# Fitting a nanobody to a DNA methylase

The surface this nanobody covers is a helical stretch and its neighbouring loops on a DNA methylase from Methylophilaceae. It offers charged side chains, exposed backbone and some hydrophobic ground.

The target, possibly one domain of the enzyme: MMRKKISAKDLNIKVDSGKEQALFKWFLASYLFGHRISQQIAVRTWQVFMDNGLTSAQKIAGQSWQHLVDLLGEGHYKRYDESTARNLLEMATFLQIRYQGKISHLIQTADNKNALSAKLQEIKGVGPKVSEIFLREIRL

The starting nanobody: QVQLVESGGGLVQAEGSLRLSCLVSGDTISDNVLGWYRQAPGKQREFVARIDWADRTEYADSVRGRFTISKDNSKKTLYLQMGSLQPEDTAVYYCRLKSYYTYWGQGTQVTVSS

The two are predicted to dock like this:
Amino acid sequence: MMRKKISAKDLNIKVDSGKEQALFKWFLASYLFGHRISQQIAVRTWQVFMDNGLTSAQKIAGQSWQHLVDLLGEGHYKRYDESTARNLLEMATFLQIRYQGKISHLIQTADNKNALSAKLQEIKGVGPKVSEIFLREIRL
Amino acid sequence: QVQLVESGGGLVQAEGSLRLSCLVSGDTISDNVLGWYRQAPGKQREFVARIDWADRTEYADSVRGRFTISKDNSKKTLYLQMGSLQPEDTAVYYCRLKSYYTYWGQGTQVTVSS
């Protein structure tokens, strides 16, 4: 039990820039870390998504379910790949409809971290753990 | 460096009108939530109106129907059209920009005489 929690800085994500791509990259990382999957698998899978340009809700929503399953498989994220692929598509569509595809817009609607956590948990596949991981790096 | 500068405040008689402006520099306003807040002497700052990236608006009950928030993205300017002004509208009015961070202007005084 000597591994530290993976931070946005460890993934070279400049969350403090406030830029949408950085915020979404960290949100996607938090999404993948917030389940019962090893950190090594979650980081590998996140990197597969980054290498394939899946750095926005629009890019994810444009994928087929099968392609997302295949990318999860490349990351060895296999136990829940089919449900995670569906949840990722639902998450991306929710952001497109409600927030013009921008996690920054969701953040802008919350005045404090408690309100932000509640709004994040309206997203399919975002429970208390995903929200907690994401909020470690967010400064309101 | 994001800066917000309010203007258009002043002294006006009851039932009069004023238009406040807020010029934003150092960022765009099209992707952000903007709003007006006000603070009367001895009171806490209170919400007046806000407008989001989709031009959806929200108003405090005390100003609904009398005030209109709007913006011009190309001019990076937020507006507050205030009509039917009453003495209780007397306050310093602040412009607020909510991006990832929150930014405030210095405020502009509105004084409504009876």

Numbering is sequential along each chain, not by an antibody scheme. Every structure and effect on binding here comes from computation, not experiment. Each variant mutates the running best, initially the starting nanobody.

## R56K

Problem: Binder R56, in CDR2, only grazes target R98. Is R56K predicted to bind more tightly or more loosely?

Solution: More tightly, so it becomes the running best. K56 makes no lasting contact, but binder D31 and W53 gain packing against target H105 and Q108, respectively. The benefit may be indirect.

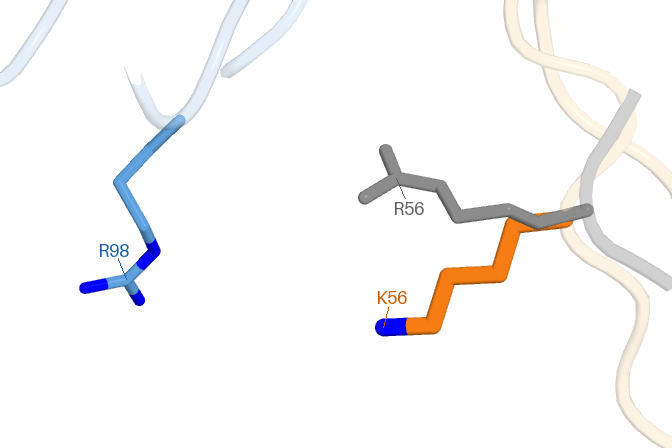
R56K beside target R98, with the old side chain gray, the new one orange and target residues blue. These views use one predicted model apiece and draw its polar contacts as dashes; the text counts only contacts that most of the models share.

## D31Q/Y100N

Problem: In CDR1, D31 forms a salt bridge with target K102 and hydrogen bonds with H105 and Q108. In CDR3, Y100 rests against target G18, L23 and I138 and bonds to the R139 backbone. Is D31Q/Y100N deleterious to predicted binding?

Solution: Yes, severely. The complex cannot be modelled reliably. Losing the charge, the ring or both may be responsible.

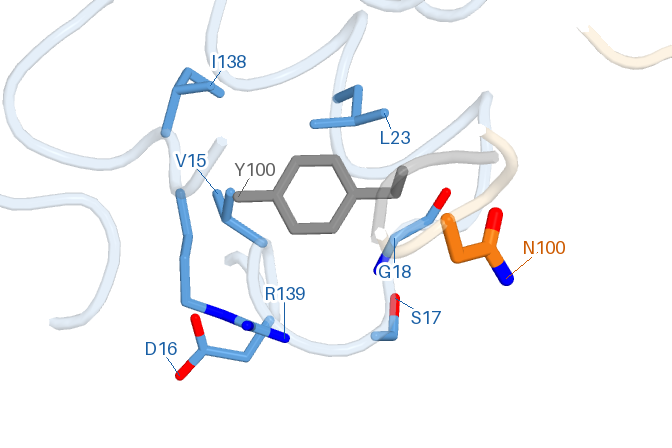
Y100N with target G18, L23, I138 and R139.

## K98R/Y101L

Problem: In CDR3, K98 lies against target Q108, and Y101 hydrogen-bonds to the target's D16 backbone. What's the likely effect of K98R/Y101L?

Solution: Likely a loss in binding. Arginine adds a bond to the target's I107 backbone, but leucine finds no steady partner, and binder W53 loses its packing against target Q108. These losses may outweigh the new bond.

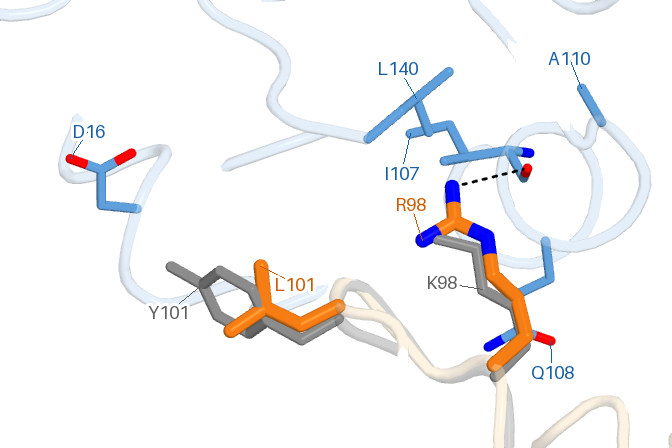
K98R/Y101L with target D16, I107 and Q108.

## D31P/Y101I

Problem: Binder D31 engages target K102, H105 and Q108, while binder Y101 reaches target D16. Should we expect tighter or looser binding from D31P/Y101I?

Solution: Far looser in the prediction, with no trustworthy placement of the nanobody. Both mutations remove polar groups, and proline may also distort CDR1, but their effects cannot be separated.

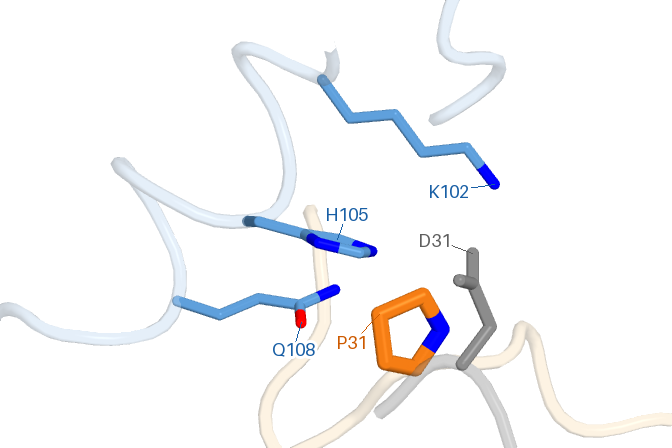
D31P with target K102, H105 and Q108.

## V33I

Problem: V33, in CDR1, leans on target Q108. Is V33I expected to harm binding?

Solution: No; it is predicted to help, and is carried forward. Isoleucine keeps the Q108 contact and also reaches target T109. Its extra carbon probably fills a little space beside the helix while preserving valine's branched shape.

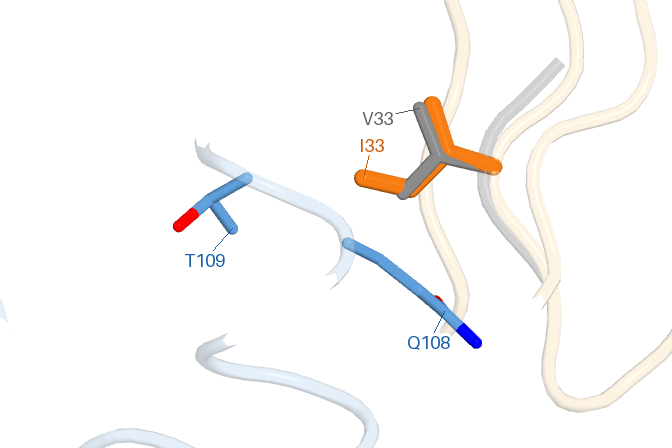
V33I with target Q108 and T109.

## I33Q

Problem: Binder I33 now spans target Q108 and T109. What is I33Q likely to do?

Solution: Likely no real change, so isoleucine stays. Glutamine trades the packing for a backbone hydrogen bond with Q108, and the two kinds of contact seem to be worth about the same.

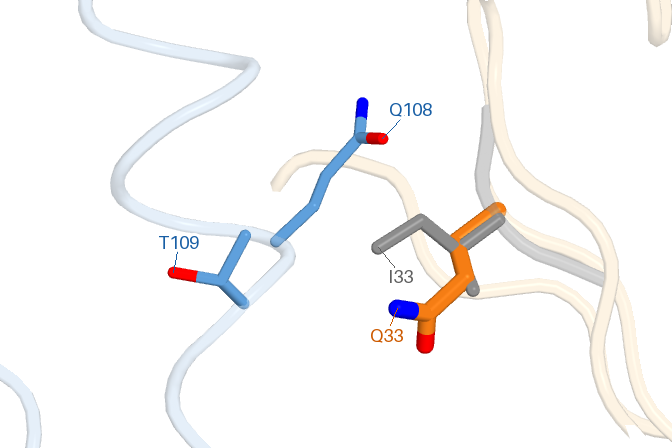
I33Q with target Q108 and T109.

## W53F

Problem: In the running best, W53 of CDR2 covers target Y99, Q100 and H105 and hydrogen-bonds to Q108. Does W53F tighten or loosen predicted binding?

Solution: It loosens it. Phenylalanine touches target H105 and T109 but gives up the other partners. A smaller ring without a hydrogen-bond donor probably cannot do both of tryptophan's jobs.

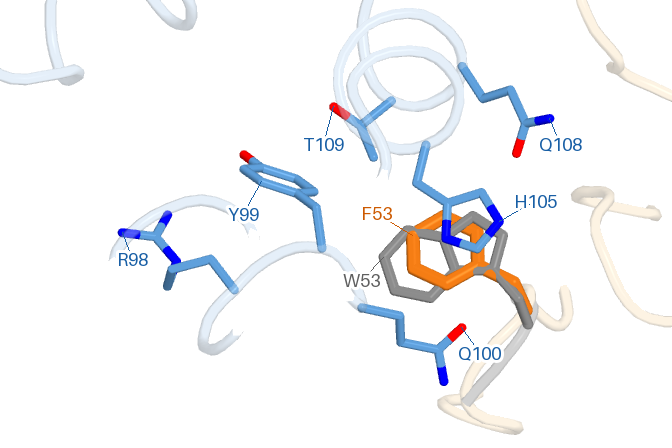
W53F with target Y99, Q100, H105, Q108 and T109.

## Y101E

Problem: Binder Y101 hydrogen-bonds to the backbone of target D16. Is Y101E deleterious?

Solution: Yes, computed binding weakens. Glutamate forms a salt bridge with target R139 in place of that bond. Pairing charges means stripping some water from both, which may be why the exchange does not pay.

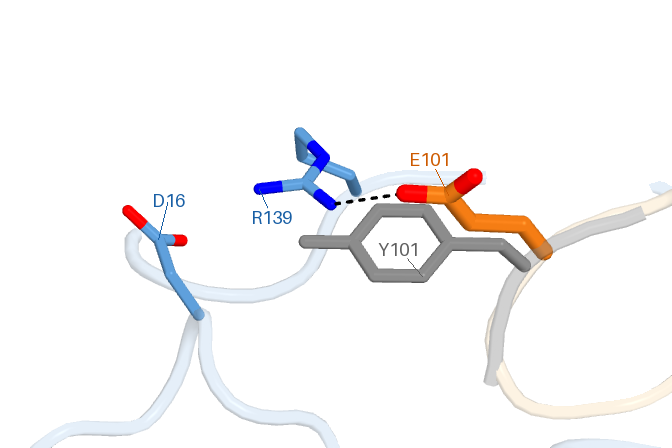
Y101E with target D16 and R139.

## W53Y

Problem: Binder W53 lies across target Y99, Q100 and H105 and bonds to Q108. What's the likely effect of W53Y?

Solution: Likely a large loss in binding. Tyrosine retains only the Q100 and H105 contacts, so its hydroxyl apparently cannot stand in for the indole NH. The contacts do not clearly explain why it fares worse than phenylalanine.

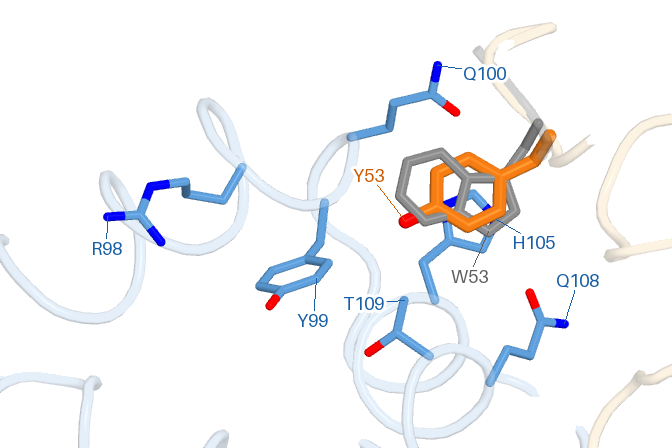
W53Y with target Y99, Q100, H105 and Q108.

## S99K/Y100H

Problem: In CDR3, S99 brushes target Q108, while Y100 meets target G18, L23, I138 and R139. Would you expect S99K/Y100H to bind more tightly or more loosely?

Solution: Much more loosely, as modelled. Lysine still only brushes Q108, and histidine keeps just G18. Binder N32 and Y101 lose their hydrogen bonds, although I33 and Y101 pick up other contacts. Lost hydrophobic packing is a plausible cause, but neither mutation is tested alone.

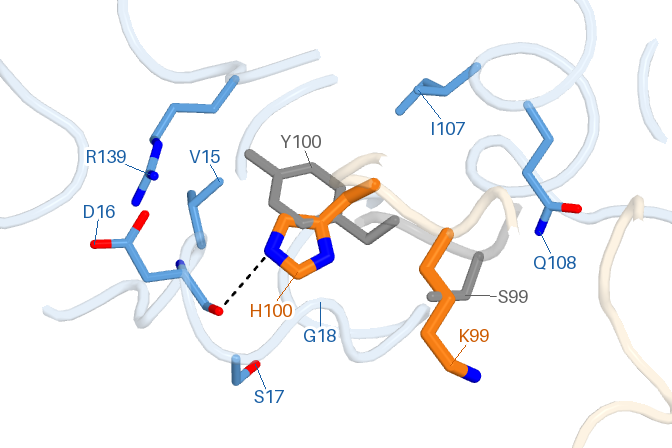
S99K/Y100H with target D16, G18, Q108 and R139.

## K98Y

Problem: Binder K98 rests along target Q108. Does K98Y damage predicted binding?

Solution: Yes, badly. Tyrosine only skims target Q108 and D111, and new contacts from binder D31 and I33 do not compensate. The site may prefer a flexible, positive side chain, given the acidic D111 nearby.

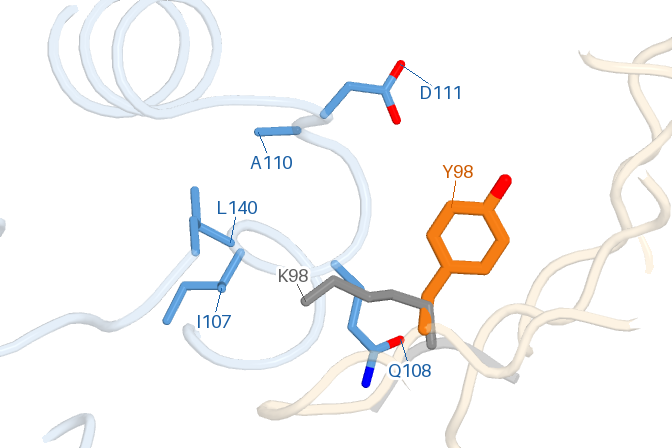
K98Y with target I107, Q108, A110 and D111.

## Y100A

Problem: Binder Y100 nestles against target G18, L23 and I138 and bonds to the R139 backbone. What is the likely result of Y100A?

Solution: A steep fall in predicted binding. Alanine reaches only G18, though binder Y101 now settles against target R139. This single mutation isolates the Y100 side chain, whose value probably lies in combining hydrophobic coverage with a hydrogen bond.

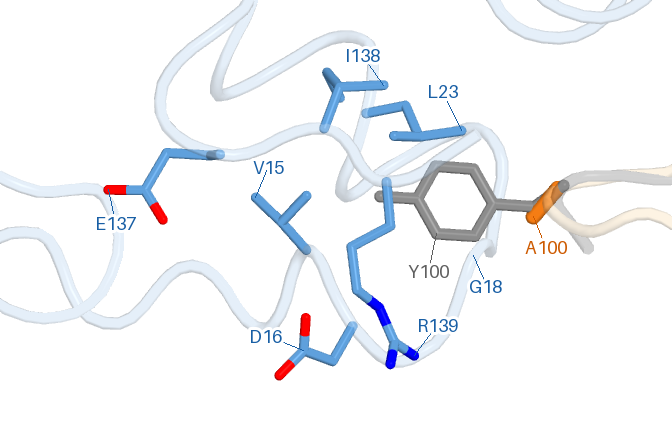
Y100A with target G18, L23, I138 and R139.

## D31E

Problem: Binder D31 pairs with target K102 and has backbone hydrogen bonds with H105 and Q108. Is D31E predicted to bind more tightly or more loosely?

Solution: Neither; it does about as well, and aspartate stays. Glutamate preserves the salt bridge and bonds to both other partners, suggesting that the site tolerates extra length when the charge is kept.

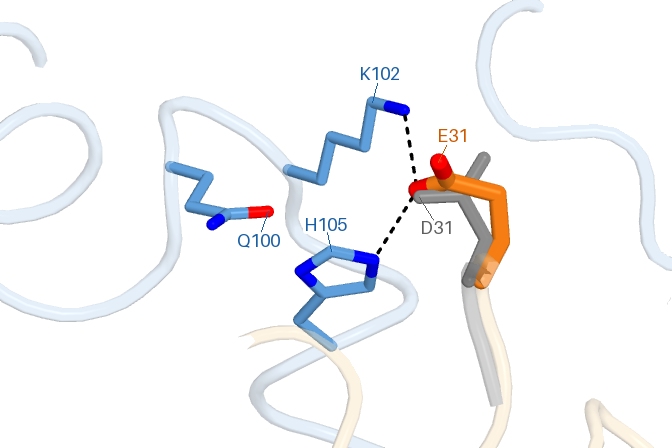
D31E with target Q100, K102 and H105.

## D31K/R96P

Problem: Binder D31 forms a salt bridge with target K102, and R96, in CDR3, forms another with target D111. Is D31K/R96P deleterious?

Solution: Yes, predicted binding drops sharply. Both bridges vanish and the nanobody shifts. Despite new CDR1 contacts, binder I33 leaves target T109, and binder Y100 leaves target L23 and I138. Charge repulsion, the missing bridges or backbone strain from proline could each contribute.

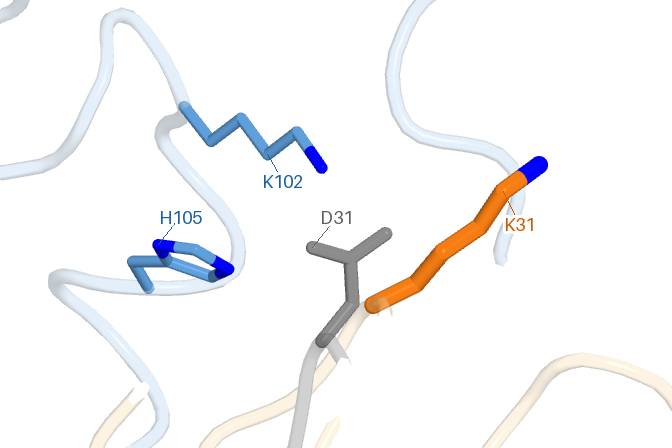
D31K with target K102 and H105.

## N32Y/Y100G

Problem: N32, in CDR1, hydrogen-bonds to target Q108, and binder Y100 contacts target G18, L23, I138 and R139. What's the likely effect of N32Y/Y100G?

Solution: Likely a major loss in binding. Y32 makes only glancing contact with target K19 and Q108, and glycine hardly reaches the target. Binder Y101 also swaps its bond to target D16 for packing against R139. Judging from Y100A, removing the ring could be enough to explain this.

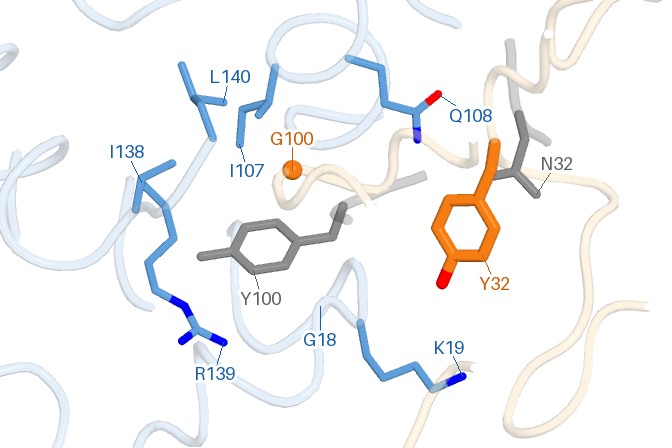
N32Y/Y100G with target G18, K19, Q108, I138 and R139.

## K98L

Problem: Binder K98 sits against target Q108. Should K98L make modelled binding tighter or looser?

Solution: Far looser, and no dependable binding arrangement emerges, so contacts cannot explain the result. Together with K98Y, it suggests that hydrophobic bulk is a poor substitute for lysine's reach and charge.

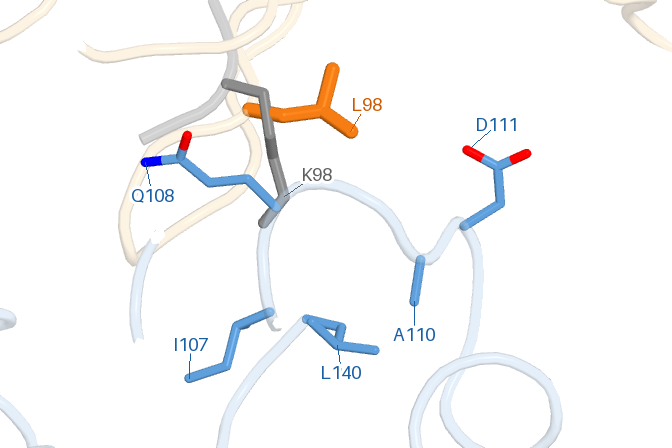
K98L with target I107, Q108, A110 and D111.

## N32Y/K98R

Problem: Binder N32 and K98 both meet target Q108, through a hydrogen bond and packing respectively. Is N32Y/K98R deleterious?

Solution: No; it is predicted to be advantageous and becomes the running best. Y32 merely grazes Q108, while arginine keeps the packing and bonds to the backbones of target I107 and A110. Its guanidinium group can donate to several carbonyls at once, a plausible source of the gain. However, neither mutation is isolated, and K98R paired with Y101L lacks the A110 bond and loses ground.

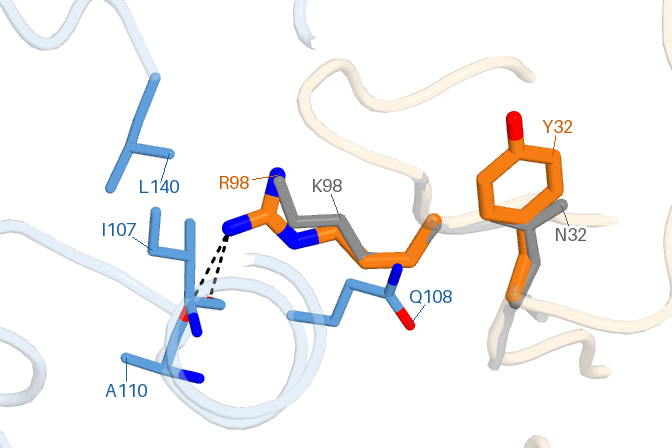
N32Y/K98R with target I107, Q108 and A110.

## What this target wants

The best design overall is N32Y/V33I/R56K/K98R. It has a confidently modelled interface and is predicted to bind far better than the start.

Its sequence: QVQLVESGGGLVQAEGSLRLSCLVSGDTISDYILGWYRQAPGKQREFVARIDWADKTEYADSVRGRFTISKDNSKKTLYLQMGSLQPEDTAVYYCRLRSYYTYWGQGTQVTVSS

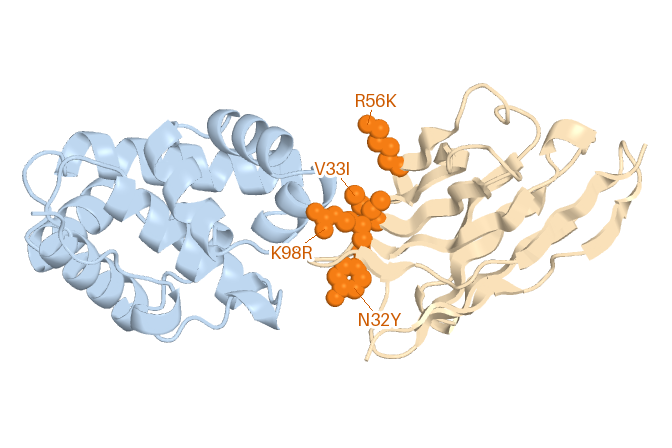
The final complex, with the target pale blue, the binder pale orange and side chains that differ from the start as orange spheres.

The predictions favor two aromatic anchors on the binder. W53 covers target Y99, Q100 and H105 and bonds to Q108. Binder Y100 covers target G18, L23 and I138 and bonds to the R139 backbone. Beside it, binder Y101 does better bonding to the target's D16 backbone than glutamate does with a salt bridge.

Around these anchors, the favored designs have an acid at binder position 31 facing target K102, and keep R96, never varied alone, facing target D111. Binder position 98 appears to need a long, positive side chain, with arginine able to reach the target's backbone. At position 33, isoleucine improves on valine, and glutamine serves about as well. Lysine is preferred to arginine at 56, although it makes no steady contact.

The predictions argue against smaller side chains at binder positions 53 and 100, tyrosine or leucine at 98, and combinations that remove the acid at 31. They favor adding contacts around target Q108 while leaving the anchors and charge pairs intact.